# A nanobody against a DUF306 protein

The surface this nanobody covers on the DUF306 domain-containing protein of Corynebacterium halotolerans is mostly loop, with a little helix and strand. One part offers hydrophobic side chains and exposed backbone, and beside it lies a stretch rich in aspartate.

Target sequence: MAVGAAAGALLLCGCDSPPGEDAPDPEGTWGSREPGHPELTLEADGRAHGTDGCNQFTGSWYLADTEITFVDMTSTLMACENVDDWFADAATATIDDDTMHCFDAAGREIGTLPRQG

Starting nanobody: QVQLVESGGGLVQAGGSLRLSCAASGSIFSISRMGWYRQAPGKERELVAAIAASGMISYADSVKGRFTISRDNAKNTVYLQMNSLKPEDTAVYYCNFRLRLGDYGRKDYEEYWGKGTPVTVSS

Co-folded model of the target and the binder:
């Protein structure tokens, strides 16, 4: 537990870091380049784009604390047999090392995306 | 068991509007996607619009700008607002819910279909 510096005279003490010092780094490409698998790219300017394995999507993302939220997502409208398009259900995500854990709107984990090297 | 009930279809003149509704009854869990399909006589059933539980929305090119899909999660209901209707929009419109049954890593989906609501657009 860290105690911040006194407020008044703005005496600065760098004893401890605030929460979120090790904030996740969502920027980059996640998932697989193999056909039929999801691939997600998160851009520094807040754009998101990729594929759910079947359809191409575009949208936006933002990070609050440790949670990534996908917003304003739209996709193409193709039918694909034998493709599990689970990423289309993803509303939020968190990052644990090089693994993105994706959750639906009810907060259930529905899949993972590895960070692309 | 889940039953889907469509309403709002009917006869309308070209340029008019209709609002379709589809409500689910029964035990509902893990709705992945709600959508509207249509089938004109002699044609294959085609997807018109879909909205995922995440909020991701898709439209067929033929209806973009004229149709709007929306949902009311509290009522497990999906809507299709159809404006600027054309005779080529004449079809039976079907509601579809896709439920995700599996846990993480499983590919278990179950789809439910309504019985259809006829829409006729006269010239």
């Amino acid at each position: 537990m860290a105690v911040g510096a006194a407020a008044g005279a703005l005496l600065l003490c760098g004893c401890d870091s605030p929460p979120g010092e090790d904030a996740p780094d969502p920027e980059g490409t996640w998932g697989s380049r193999e056909p039929g698998h999801p691939e997600l790219t998160l851009e520094a300017d807040g754009r998101a784009h990729g594929t759910d394995g079947c359809n191409q999507f575009t949208g936006s993302w933002y990070l609050a604390d440790t949670e990534i939220t996908f917003v304003d997502m739209t996709s193409t409208l193709m039918a694909c047999e034998n493709v599990d398009d689970w990423f289309a259900d993803a509303a939020t995500a968190t990052i644990d090392d090089d693994t993105m854990h994706c959750f639906d709107a009810a907060g259930r984990e529905i899949g993972t995306l590895p960070r692309q090297g | 068991q889940v039953q889907l009930v469509e309403s709002g279809g009917g006869l309308v003149q070209a340029g008019g509007s209709l609002r379709l509704s589809c409500a689910a009854s029964g035990s509902i869990f893990s709705i992945s996607r709600m959508g509207w399909y249509r089938q004109a006589p002699g044609k294959e059933r085609e997807l018109v619009a879909a909205i995922a539980a995440s909020g991701m929305i898709s439209y067929a090119d033929s209806v973009k700008g004229r149709f709007t899909i929306s949902r009311d999660n509290a009522k497990n209901t999906v809507y299709l607002q159809m404006n600027s209707l054309k005779p080529e929009d004449t079809a039976v419109y079907y509601c579809n819910f896709r439920l995700r049954l599996g846990d993480y890593g499983r590919k278990d989906y179950e789809e439910y279909w309504g019985k259809g609501t006829p829409v006729t657009v006269s010239s």

Residues are numbered sequentially along each chain, not by an antibody scheme. At the start, the binder's CDR2 runs along target M73 to S75, while its R33 and R98 form salt bridges with target D85. Each candidate is made from, and compared with, the best design so far, called the reference. All structures and outcomes here are computed; none comes from an experiment.

## Candidate 1

A52→D/R98→H/R100→V/Y104→F is predicted to bind much more weakly. It has no reliable placement on the target, so only the old contacts can guide us. Binder R98 pairs with target D85, and binder A52 and R100 both brush target D89. Removing arginines and adding a carboxylate beside this acidic stretch is plausibly unfavorable, though no single mutation can be blamed.

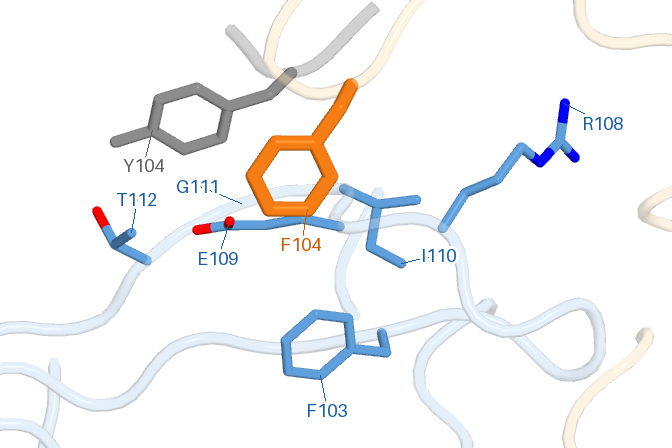
Y104→F is laid onto the reference pose, with the old side chain gray, the new one orange, and target residues including E109 and I110 blue. Each close-up shows one of several predicted models, with close polar atoms joined by dashes; the text counts only contacts that most of the models share.

## Candidate 2

A53→V/Y109→R is expected to reduce affinity sharply. In the reference, binder A53 grazes target A105, and binder Y109 lightly meets target D84, D85 and D89. Arginine would seem to suit those aspartates, yet no convincing complex emerges, and such faint contacts do not explain why.

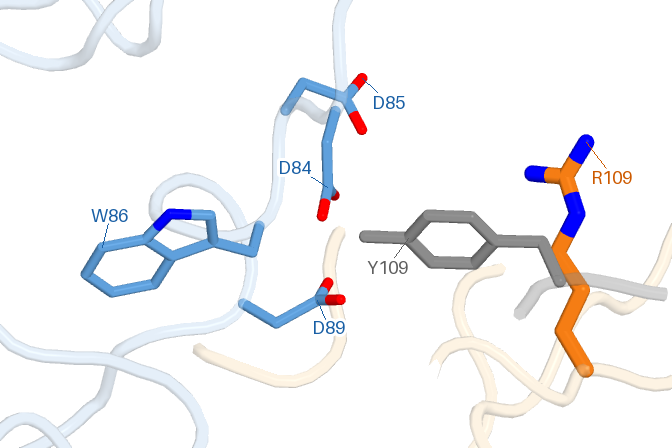
Y109→R is shown with target D84, D85, W86 and D89.

## Candidate 3

With M56→S, predicted binding is far weaker. The binder's methionine nestles against target F57, M73, T74, S75 and A88, and with serine the binding mode becomes uncertain. A short polar side chain probably cannot replace a long, flexible one on this largely nonpolar patch.

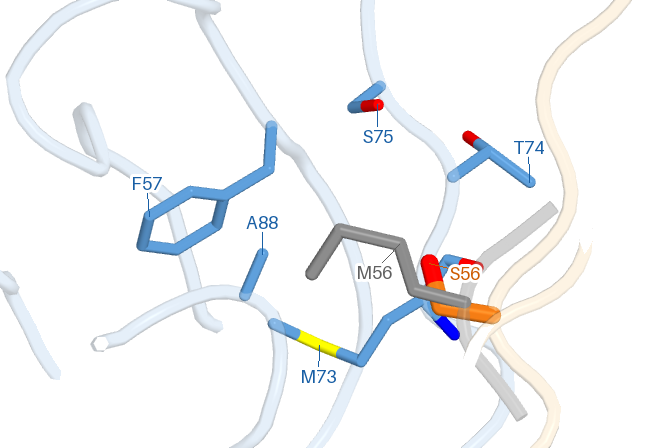
M56→S is overlaid on the reference pose among target F57, M73, T74, S75 and A88.

## Candidate 4

S30→G/S54→W brings a large drop in expected affinity. Binder S30 hydrogen-bonds to target R108, while binder S54 bonds to the backbone of target A88 and lies against D89 to A91. Both hydroxyls go, and the candidate cannot be placed with confidence. Tryptophan may be too bulky here, but the glycine could also contribute.

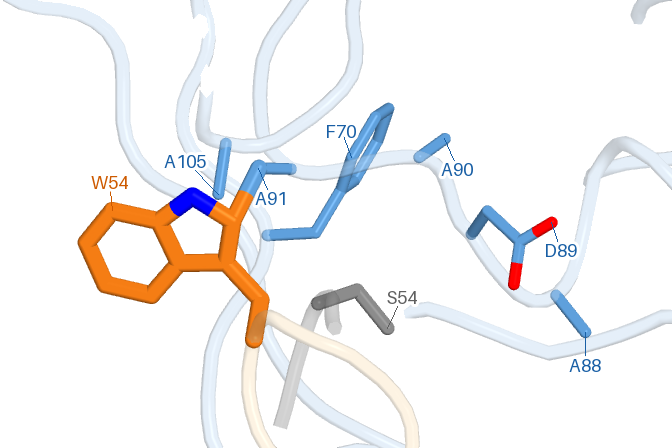
S54→W appears with target residues including F70 and A88 to A91.

## Candidate 5

The pair S54→F/Y109→H is predicted to bind far more weakly. Its position on the target is unresolved. In the reference, binder Y109 is marginal to the interface, whereas S54 fits closely against target A88 to A91. Crowding by an aromatic ring at binder position 54 is again plausible, though not tested in isolation.

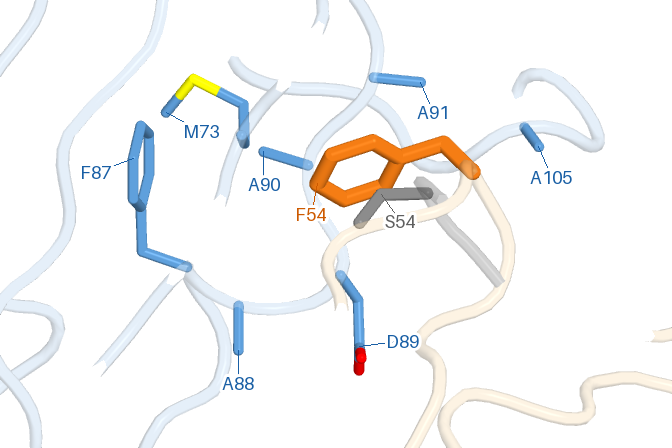
S54→F is drawn with target residues including M73 and F87 to A91.

## Candidate 6

E111→T is expected to enhance affinity, and this candidate becomes the reference. Neither side chain at this CDR3 position touches the target consistently, and binder S58 even loses its hydrogen bond to target S75. The contacts do not explain the gain, although shedding a negative charge might help against an acidic target.

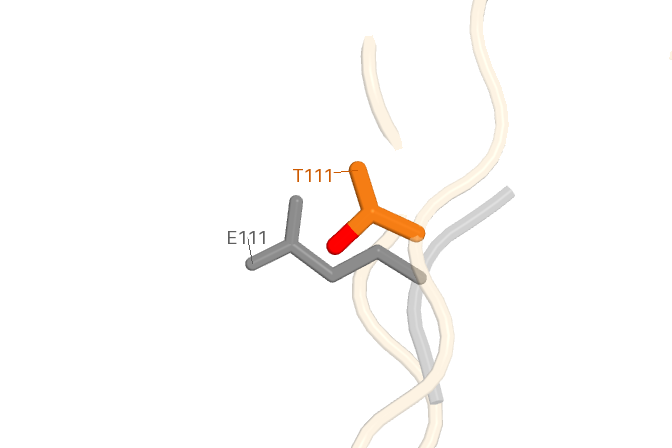
E111→T is shown with no target residue near enough to draw.

## Candidate 7

A52→K greatly reduces predicted affinity. The binder's alanine only skims target A88 and D89, and the lysine version finds no dependable binding mode. Its charge should suit the aspartate, so the difficulty may be fitting a long side chain into the interface as this reference arranges it.

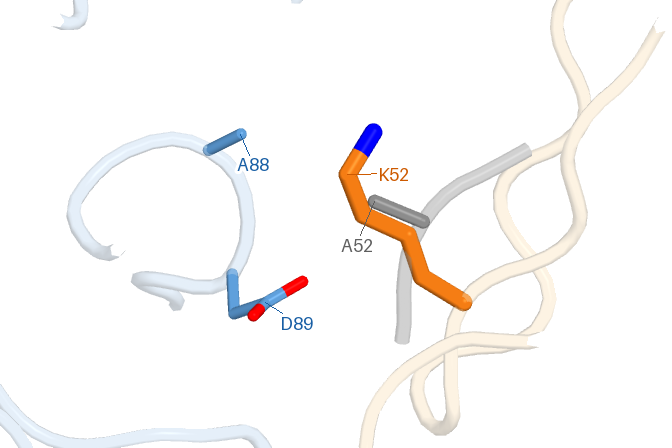
A52→K is seen beside target A88 and D89.

## Candidate 8

I31→R leaves expected affinity about the same and is not kept. The CDR1 isoleucine has no lasting contact, whereas arginine approaches the like charge of target R108. Elsewhere, binder K107 gains packing with target N82, binder S54 leaves target A90, and binder R100 loses a salt bridge that the reference makes with target D89. These shifts may roughly cancel.

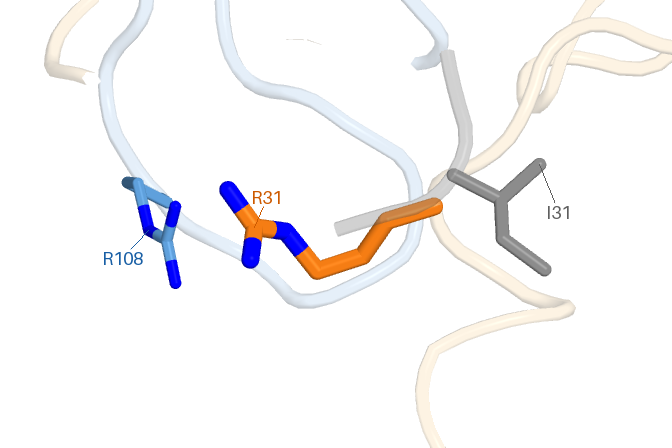
I31→R is shown with target R108.

## Candidate 9

I31→R/R106→Y is predicted to bind about as tightly as the reference, which stays. Binder R31 now rests against target R108, so packing may offset their repulsion. Binder position 106 only grazes target D84 with either side chain, and new packing between binder Y104 and target W86 brings no evident advantage.

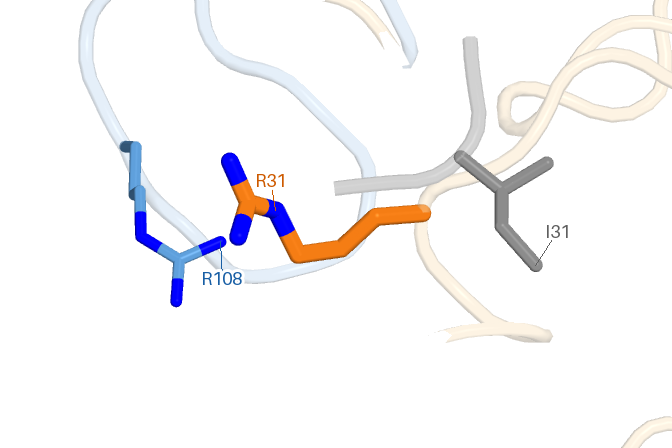
The I31→R mutation of this pair is drawn beside target R108.

## Candidate 10

I31→R/I57→S is predicted to bind more tightly, and both mutations are carried forward. Binder R31 again sits near target R108, and S57 retains the isoleucine's backbone hydrogen bonds to target M73 and S75.

The larger changes are at the acidic stretch. Binder R33 adds a salt bridge to target D89 and a hydrogen bond to the D85 backbone, and the backbone of binder A53 bonds to target D89. In exchange, binder R98, R100 and Y109 lose their respective links to target D85, D89 and D84. Since I31→R alone is neutral, the serine seems to make the difference, at least alongside R31, perhaps by letting the loops settle differently.

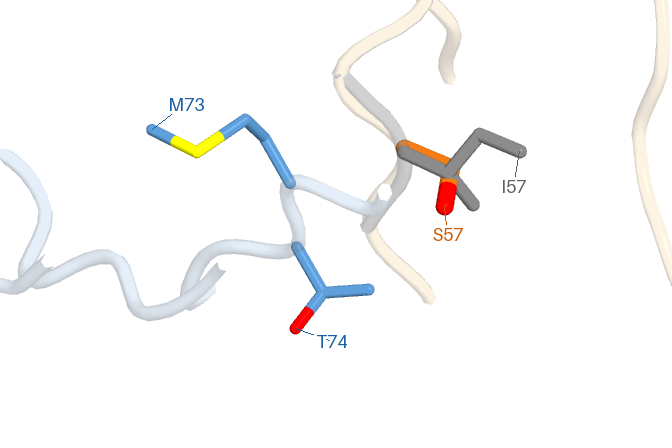
I57→S is shown next to target M73 and T74.

## Candidate 11

S54→A makes little difference to predicted affinity, so the reference stands. Alanine keeps the contact with target A91 but gives up the hydrogen bond to A88 and the packing against D89 and A90. The hydroxyl appears dispensable, consistent with small size mattering more at this position.

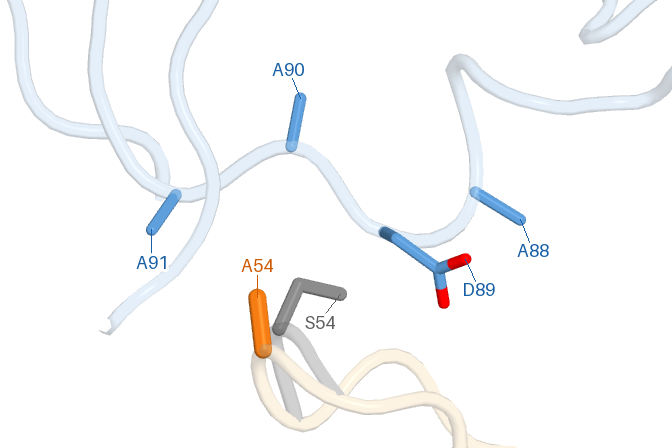
S54→A appears with target A88, D89, A90 and A91.

## Candidate 12

A52→K, made on the current reference, is expected to leave affinity essentially unchanged and is not adopted. Alanine and lysine both lie against target A88, while binder S54 loses touch with target A91. The same mutation is very costly in candidate 7, so the intervening I31→R/I57→S seems to make lysine tolerable, possibly by reseating CDR2.

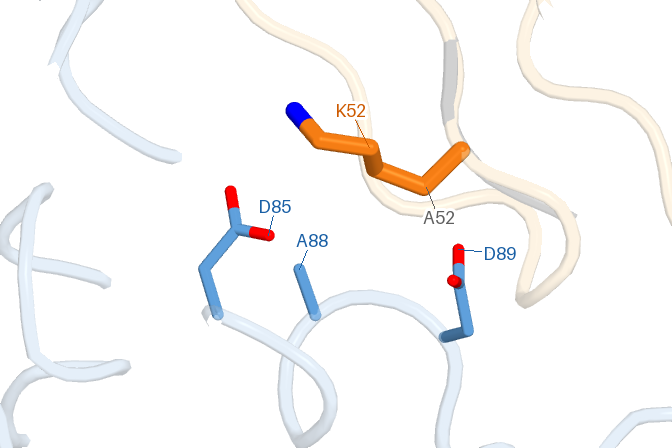
A52→K is drawn with target D85, A88 and D89.

## Candidate 13

With Y59→K, predicted binding holds level and the reference is unchanged. Either side chain just reaches target L77, suggesting a rim position where neither ring nor charge counts for much.

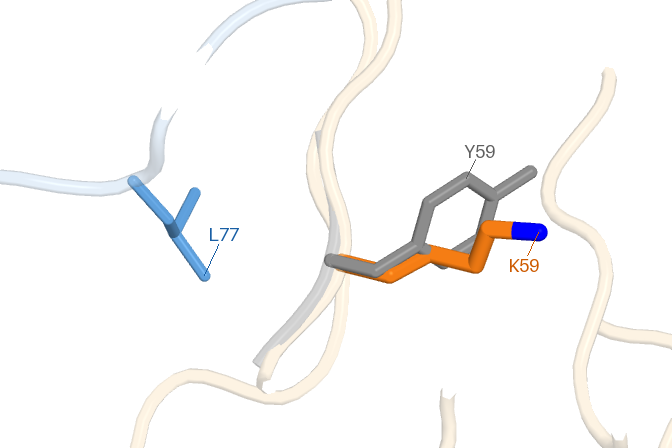
Y59→K is shown near target L77.

## Candidate 14

D108→E has no appreciable effect on expected affinity and is left behind. This CDR3 mutation preserves the charge, and neither residue engages the target steadily.

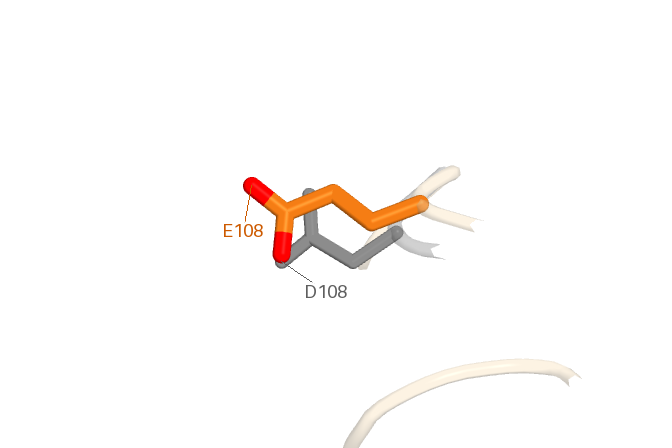
D108→E is shown without target residues, as none lies close enough.

## Candidate 15

A52→K/S54→A/Y59→H/R106→F is expected to enhance affinity and becomes the reference. Binder K52 keeps the packing against target A88, while binder A54 retains only the contact with target A91. Binder H59 remains at the fringe of target L77, and binder F106 brushes target D84, where arginine had no stable contact. The first two mutations are each neutral alone and the others are not tested singly, so the gain belongs to the set. The contacts offer no clear cause.

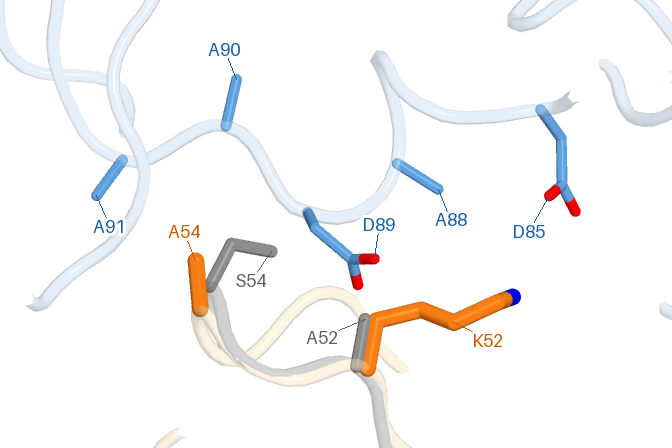
S54→A and A52→K appear with target D85 and A88 to A91.

## Candidate 16

S58→Y/G105→R is predicted to bind much more weakly and is discarded. In the reference, binder S58 lies against target L77, and the backbone of binder G105 hydrogen-bonds to target D84. The candidate has no trustworthy placement. Tyrosine might crowd the leucine, or arginine might disturb a loop shape that needs glycine, but the effects cannot be separated.

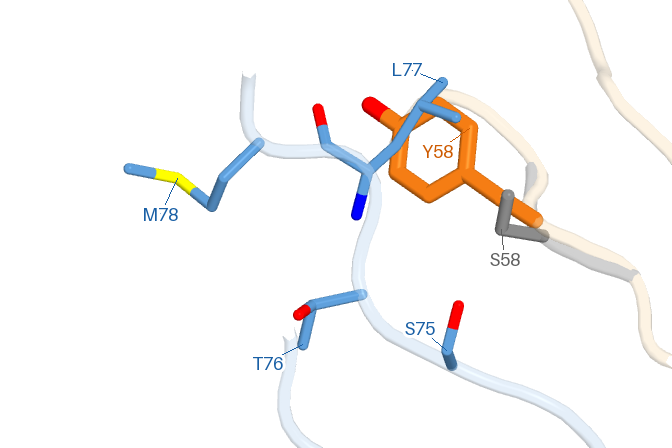
S58→Y is laid onto the reference pose beside target S75, T76, L77 and M78.

## The resulting design

Candidate 15 is the best overall and is predicted to bind far more tightly than the starting nanobody, with a confidently modelled interface. It carries I31→R/A52→K/S54→A/I57→S/Y59→H/R106→F/E111→T.

Final nanobody: QVQLVESGGGLVQAGGSLRLSCAASGSIFSRSRMGWYRQAPGKERELVAAIKAAGMSSHADSVKGRFTISRDNAKNTVYLQMNSLKPEDTAVYYCNFRLRLGDYGFKDYETYWGKGTPVTVSS

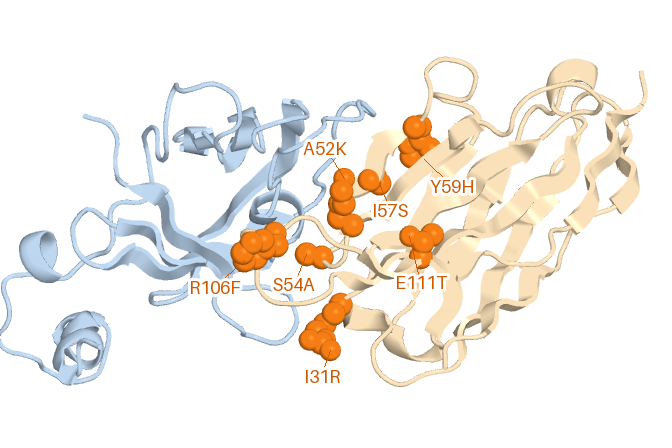
The final complex has the target in pale blue and the binder in pale orange, with side chains that differ from the start as orange spheres.

## What this target wants from a binder

The predictions favor a CDR2 with a long hydrophobic side chain at position 56, here methionine, against target F57 and M73. Binder position 57 pairs with target M73 and S75 through its backbone, and serine serves well there. Binder L47 and S58 cover target L77, and the ring of binder Y104 meets target W86 and I110.

At the acidic stretch, the favored design supplies positive charges and backbone hydrogen bonds. Binder R33 pairs with target D85 and D89, and binder R100 with target D84. The backbones of binder A53 and G105 bond to target D89 and D84 respectively, while binder K107 reaches the backbone of target C80 and V83.

The predictions argue most directly against a small polar residue at binder position 56. Less certainly, because the mutations come in groups, they disfavor aromatic bulk at binder positions 54 and 58, replacing G105, and stripping positive charge from opposite the aspartates. They favor serine or alanine at binder position 54, and accept lysine at 52 only in the designs that already carry R31 and S57.